# Fitting a helical minibinder to an Rrf2 family regulator

How does a small protein cover a surface that is greasy in some places and charged in others? This site, on a bacterial Rrf2 family transcriptional regulator, mixes aromatic rings and a proline with serines and charges of both signs. Burying the hydrocarbon is generally favorable, but polar groups stripped of their water need new partners.

The target sequence is: MKLSSKTEYAILALLELGQRYGKGYVLSRNIASSRDIPESFIERILLTLRNGGVIVSVRGANGGHCLAKDPCNISVREIIELFEGSLAPIDCVNERISSLSACCSVEASCVLKDLWQKMYDAMLASIENTTIKDLITQEKFQTEGTMYHI

We start from this 64-residue minibinder: MRIEDLSIPELERLYRIAFWAYDNPDKRHLVAGVLAAFGVDADDDDAIMRFTTRIHRQLRRLRQ

On the binder's first helix, Phe19 and Tyr22 lie against target Phe41, and Asp23 pairs with target Arg44. Its third helix runs from Asp46, beside target Ser4 and Ser5, to Arg57 and Arg60, which share target Asp36.

The structures and binding effects we discuss are computed, not measured, and may be mistaken. Each mutant is compared with its parent, the best design so far.

## 1. Positions 57 and 60

We begin with lysine in place of Arg57 and methionine in place of Arg60, and the mutant ranks worse. Both arginines form salt bridges with target Asp36, and Arg57 also hydrogen-bonds to its backbone. Lys57 merely rests against that aspartate, while Met60 hardly reaches it. Lost polar contacts probably explain the drop, though we cannot divide it between the changes.

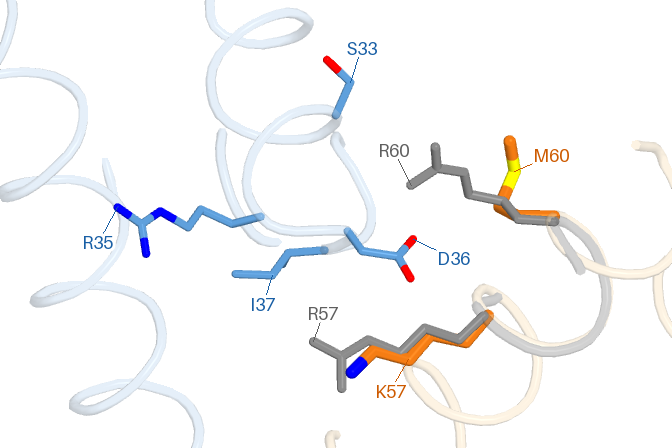
Lysine in place of Arg57 and methionine in place of Arg60 near target Asp36, with old side chains gray, new ones orange and target residues blue. In every panel, a dashed line is a polar contact in that particular model; the text goes by what most predictions agree on, which may be fewer bonds.

## 2. Positions 56 and 60

With serine in place of His56 and tyrosine in place of Arg60, the modelled interaction gets much weaker. In the parent, His56 covers target Ile37 and Pro38 while Arg60 pairs with target Asp36. The mutant cannot be placed reliably, so we can only suspect that serine is too small to cover this loop.

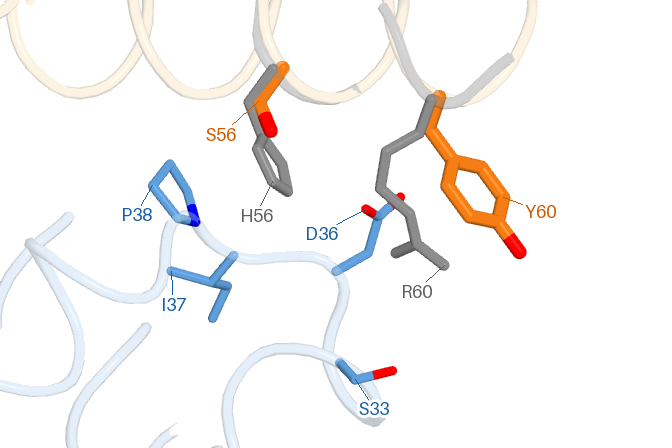
Serine in place of His56 and tyrosine in place of Arg60, overlaid on the parent's pose near target Asp36, Ile37 and Pro38.

## 3. Position 46

Glycine in place of Asp46 is expected to reduce affinity sharply. The aspartate sits against target Ser4 and Ser5, hydrogen-bonding to both the side chain and backbone of Ser5. No dependable bound structure emerges for the mutant. Glycine removes the carboxylate and tends to loosen helices, and either effect could contribute.

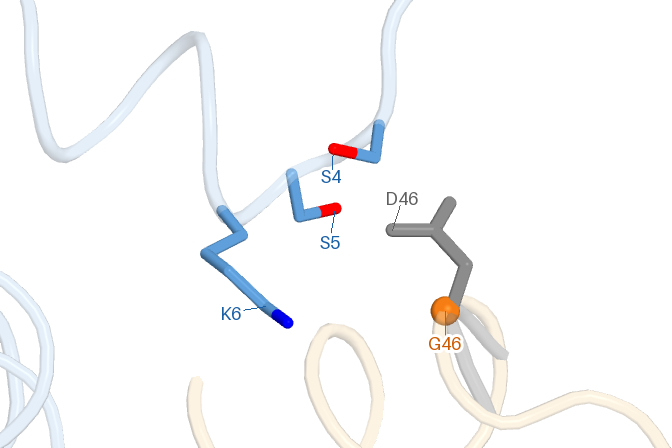
Glycine in place of Asp46, overlaid on the parent's pose beside target Ser4, Ser5 and Lys6.

## 4. Positions 50 and 57

Next comes lysine in place of Arg50 with serine in place of Arg57, a combination that ranks worse. Lys50 settles against target Ser5, which the arginine only grazes, and binder Arg60 gains contact with target Ser33. Ser57 hydrogen-bonds to target Asp36 but gives up the salt bridge, backbone bond and packing there. Those losses seem to outweigh the gains.

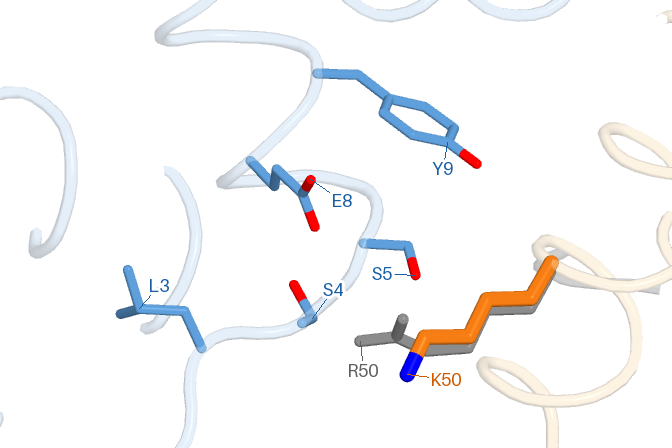
Lysine in place of Arg50, near target Ser5 and Tyr9.

## 5. Positions 37 and 56

Serine in place of Ala37, together with tyrosine in place of His56, is expected to enhance affinity. Binder position 37, on the second helix, has no lasting target contact before or after. Tyr56 keeps the histidine's contacts with target Ile37 and Pro38 and extends to Asp36, while binder Arg60 gains a hydrogen bond to the backbone of target Ser33. Broader coverage by the larger ring is a plausible reason, although neither change is tested alone. Both carry forward into the new parent.

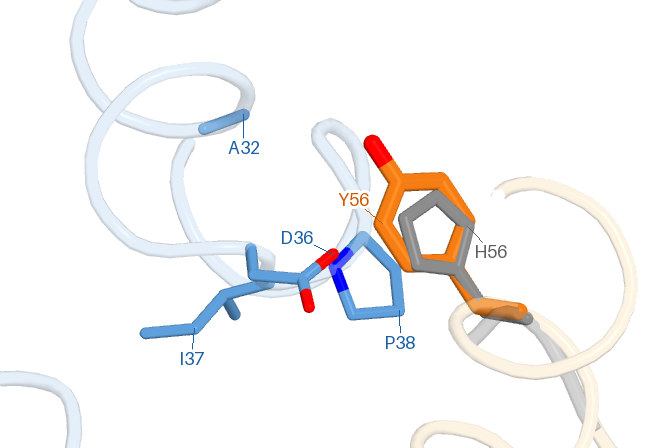
Tyrosine in place of His56, beside target Asp36, Ile37 and Pro38.

## 6. Position 19

When the first helix carries methionine in place of Phe19, the modelled interaction gets stronger. Phenylalanine touches target Ser40 and Phe41, whereas methionine touches only Phe41, so the contacts alone do not explain the gain. Perhaps a flexible nonpolar chain fits the target's ring more comfortably than a rigid one. Met19 joins the parent.

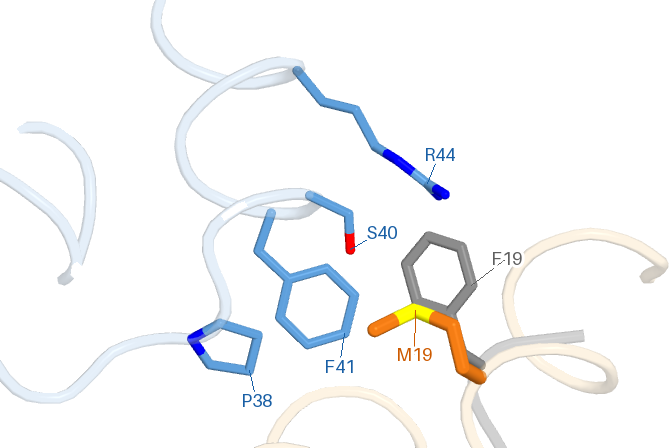
Methionine in place of Phe19, near target Ser40 and Phe41.

## 7. Position 56

The mutant with arginine in place of Tyr56 ranks far worse. Tyrosine lies across target Asp36, Ile37 and Pro38; with arginine, the binding arrangement is uncertain. A nearby aspartate might seem to invite a positive charge, but this position apparently needs a ring against the loop's nonpolar surface.

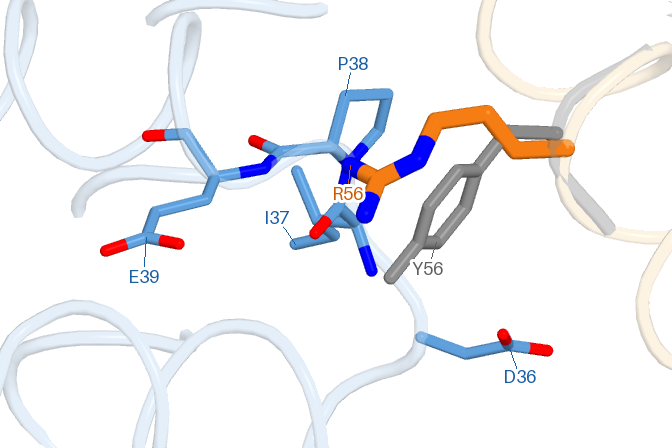
Arginine in place of Tyr56, overlaid on the parent's pose along target Asp36 to Glu39.

## 8. Position 22

A large reduction in affinity is expected from lysine in place of Tyr22. This first-helix tyrosine leans on target Phe41 and Arg44, and the mutant yields no trustworthy pose. We can infer two possible costs: the aromatic packing disappears, and a positive charge arrives near the target's arginine.

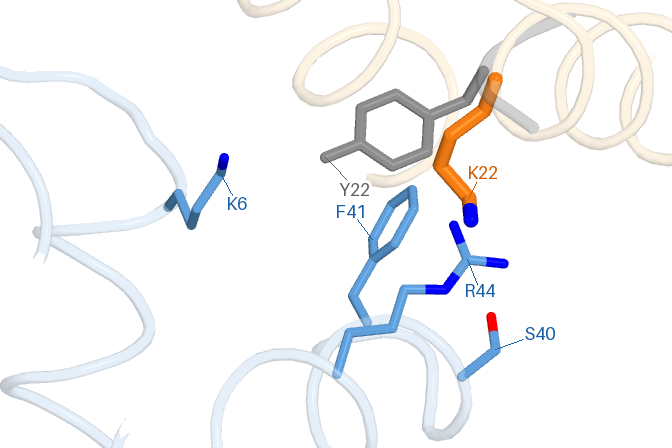
Lysine in place of Tyr22, overlaid on the parent's pose near target Phe41 and Arg44.

## 9. Positions 22 and 60

Now take aspartate in place of Tyr22 and lysine in place of Arg60: the modelled interaction gets weaker. Lys60 preserves the arginine's contacts, and binder Arg57 adds a backbone bond to target Arg35. Asp22 still touches target Phe41 and forms a salt bridge with Arg44, but binder Asp23 loses its own bridge to that arginine. The binder appears to surrender a ring just to exchange one ion pair for another.

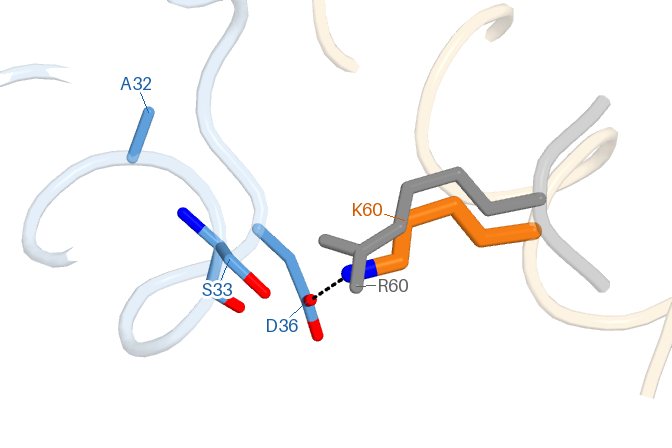
Lysine in place of Arg60, near target Ser33 and Asp36.

## 10. Positions 50 and 60

Alanine in place of Arg50 and leucine in place of Arg60 leave the ranking about level, so the parent stays. Ala50 removes a positive charge near target Lys2. Leu60 still touches target Asp36 but loses the salt bridge and the bond to target Ser33. Elsewhere, binder Met19 reaches target Pro38, and Arg57 bonds to the backbone of target Arg35. Gains and losses may cancel, or each may be small.

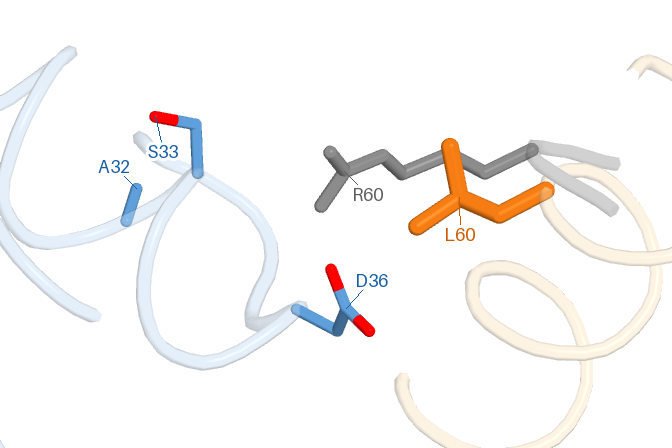
Leucine in place of Arg60, near target Ser33 and Asp36.

## 11. Position 52

Predicted affinity is essentially unchanged with valine in place of Thr52, and the change is not kept. These similarly shaped side chains both meet target Phe41 from the third helix, which suggests that the threonine's hydroxyl contributes little.

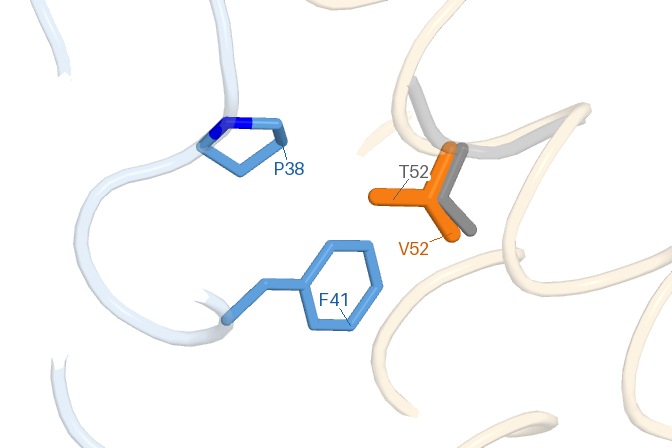
Valine in place of Thr52, beside target Pro38 and Phe41.

## 12. Positions 46 and 53

Combining glutamate in place of Asp46 with valine in place of Thr53 gives a mutant that ranks worse. Glu46 retains the hydrogen bonds to target Ser5. Val53 loses a hydrogen bond to target Tyr9 and gains contact with Phe41. Around target Ser5, binder Met49 loses its packing while Arg50 gains a hydrogen bond. The longer glutamate may disturb the local fit, but this pair alone cannot tell us.

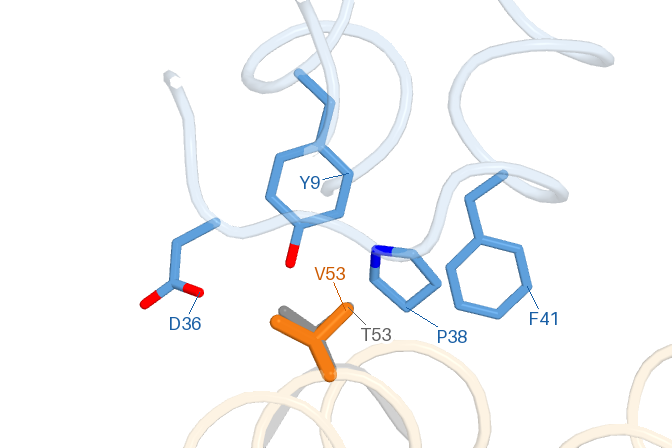
Valine in place of Thr53, among target Tyr9, Pro38 and Phe41.

## 13. Positions 15 and 56

Phenylalanine in place of Tyr15 plus threonine in place of Tyr56 is expected to reduce affinity greatly. In the parent, both tyrosines touch target Pro38, approaching from the first and third helices. The mutant's placement is unreliable. Losing the ring at 56 would fit the earlier results, though the missing hydroxyl at 15 may also matter.

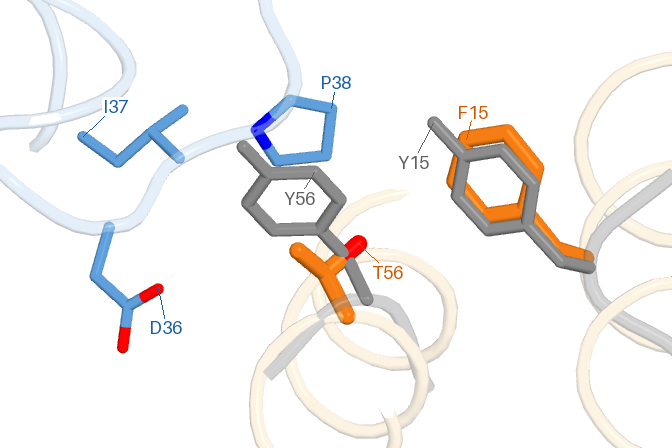
Phenylalanine in place of Tyr15 and threonine in place of Tyr56, overlaid on the parent's pose near target Asp36, Ile37 and Pro38.

## 14. Positions 19 and 57

With glutamate in place of both Met19 and Arg57, the modelled interaction gets far weaker. Glu19 abandons the methionine's packing against target Phe41 for a hydrogen bond to target Ser40. Glu57 only brushes target Asp36, losing the salt bridge and backbone bond. Lost nonpolar contact and repulsion between carboxylates are both likely costs.

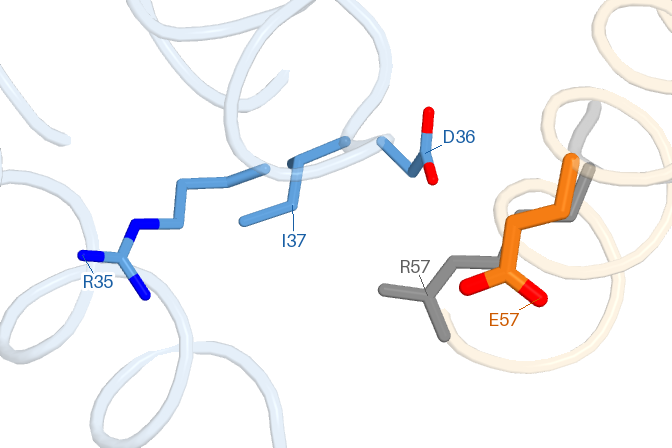
Glutamate in place of Arg57, near target Arg35, Asp36 and Ile37.

## 15. Position 53

On its own, valine in place of Thr53 ranks about the same, and the parent keeps threonine. The hydrogen bond to target Tyr9 goes, but packing extends from Tyr9 and Pro38 to Phe41, and binder Arg57 gains a backbone bond to target Arg35. This seemingly even trade points to Glu46, alone or in combination, as the liability in mutant 12.

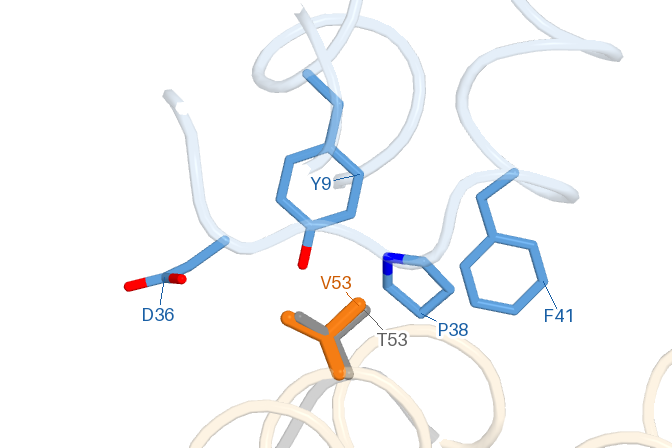
Valine in place of Thr53, with target Tyr9, Asp36, Pro38 and Phe41.

## 16. Positions 56 and 57

Here we have glutamate in place of Tyr56 and phenylalanine in place of Arg57, and the mutant ranks much worse. Glu56 shifts toward target Glu39 and Ser40, finding hydrogen bonds but also a like charge. Phe57 rests on target Pro38, leaving Asp36 behind. Binder Tyr15 picks up target Ser40, while Thr53 loses target Tyr9 and Tyr22 loses target Arg44. The interface seems to slip, and its new bonds do not compensate.

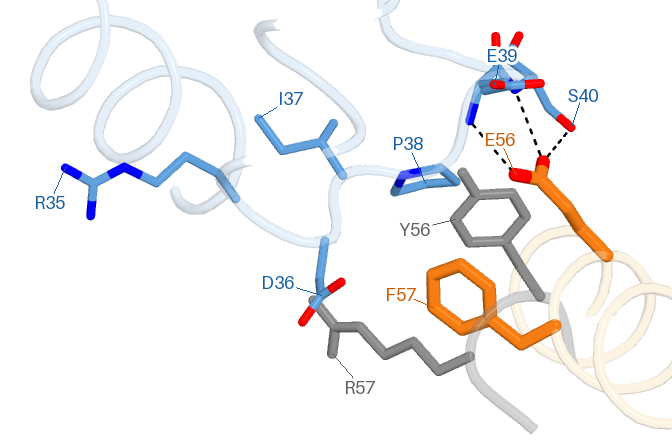
Glutamate in place of Tyr56 and phenylalanine in place of Arg57, along target Arg35 to Ser40.

## 17. Position 52

Isoleucine in place of Thr52 makes little difference to expected affinity and is not adopted. It touches target Phe41 as threonine does, while binder Tyr22 and Arg60 lose their packing against target Arg44 and Asp36, respectively. As with valine, extra hydrocarbon here appears to bring no net benefit.

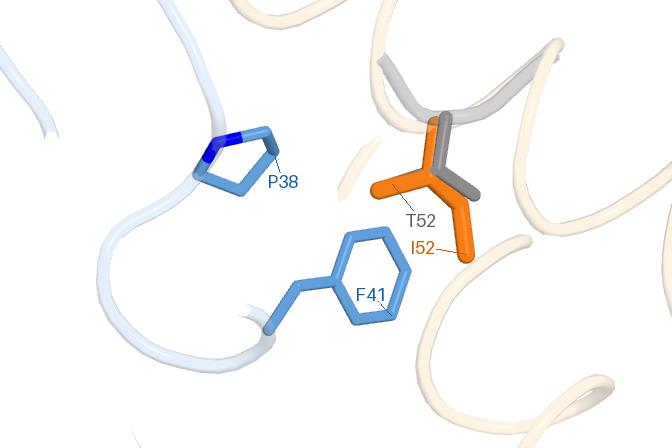
Isoleucine in place of Thr52, beside target Pro38 and Phe41.

## 18. Positions 19 and 22

Put alanine in place of Met19 and arginine in place of Tyr22, and the modelled interaction gets much weaker. Both parent residues cover target Phe41, and no convincing complex is predicted without them. Alanine may be too short to reach that ring, while arginine, like lysine earlier, would bring positive charge toward target Arg44.

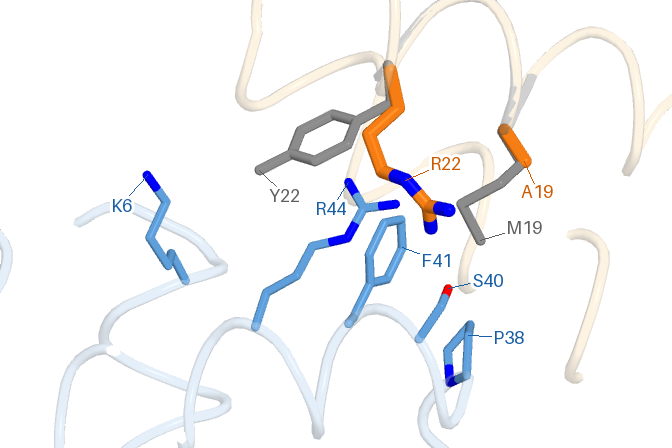
Alanine in place of Met19 and arginine in place of Tyr22, overlaid on the parent's pose near target Phe41 and Arg44.

## 19. Position 60

Lysine in place of Arg60, by itself, ranks about level with the parent and is not retained. It reproduces the packing and salt bridge at target Asp36 and the backbone bond to target Ser33. Since either cation serves, the decline in mutant 9 most likely comes from aspartate in place of Tyr22.

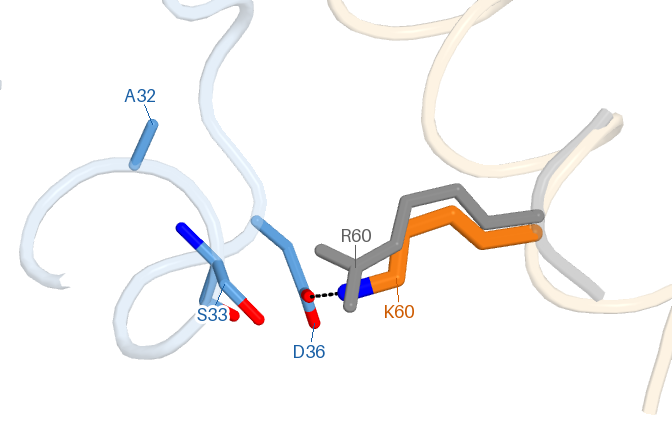
Lysine in place of Arg60, with target Ala32, Ser33 and Asp36.

## What this target wants

The best design overall is mutant 6, with methionine in place of Phe19, serine in place of Ala37 and tyrosine in place of His56. It ranks far better than the start, and its interface is predicted with confidence.

Its sequence is: MRIEDLSIPELERLYRIAMWAYDNPDKRHLVAGVLASFGVDADDDDAIMRFTTRIYRQLRRLRQ

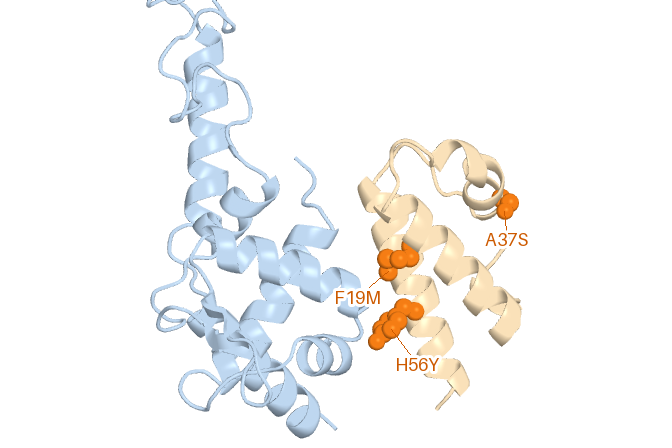
The final complex, with the target pale blue, the binder pale orange and side chains that differ from the start as orange spheres.

At the target's Asp36 to Pro38 loop, the predictions favor a ring beside a cation: tyrosine at binder position 56 to cover the surface, and arginine at 57 to engage both the charge and backbone of Asp36. Every mutant lacking Arg57 ranks worse, although each carries a second change. At the other end of that helix, they favor aspartate at 46 for hydrogen bonding to target Ser5.

Around target Phe41 and Arg44, the preferred binder residues are methionine at 19 and tyrosine at 22. Binder Asp23 and Met49 also make contacts here, but their importance is untested. There is more freedom at 52, which accepts valine or isoleucine, at 53, which accepts valine, and at 60, which accepts lysine or, alongside Ala50, leucine.

The predictions argue against charged side chains at 22 or 56 and glycine at 46. Less directly, through paired changes, they also discourage small residues at 19 or 56 and glutamate at 19, 46 or 57. They favor keeping the target's nonpolar patches covered, even where a new hydrogen bond or salt bridge is on offer in exchange.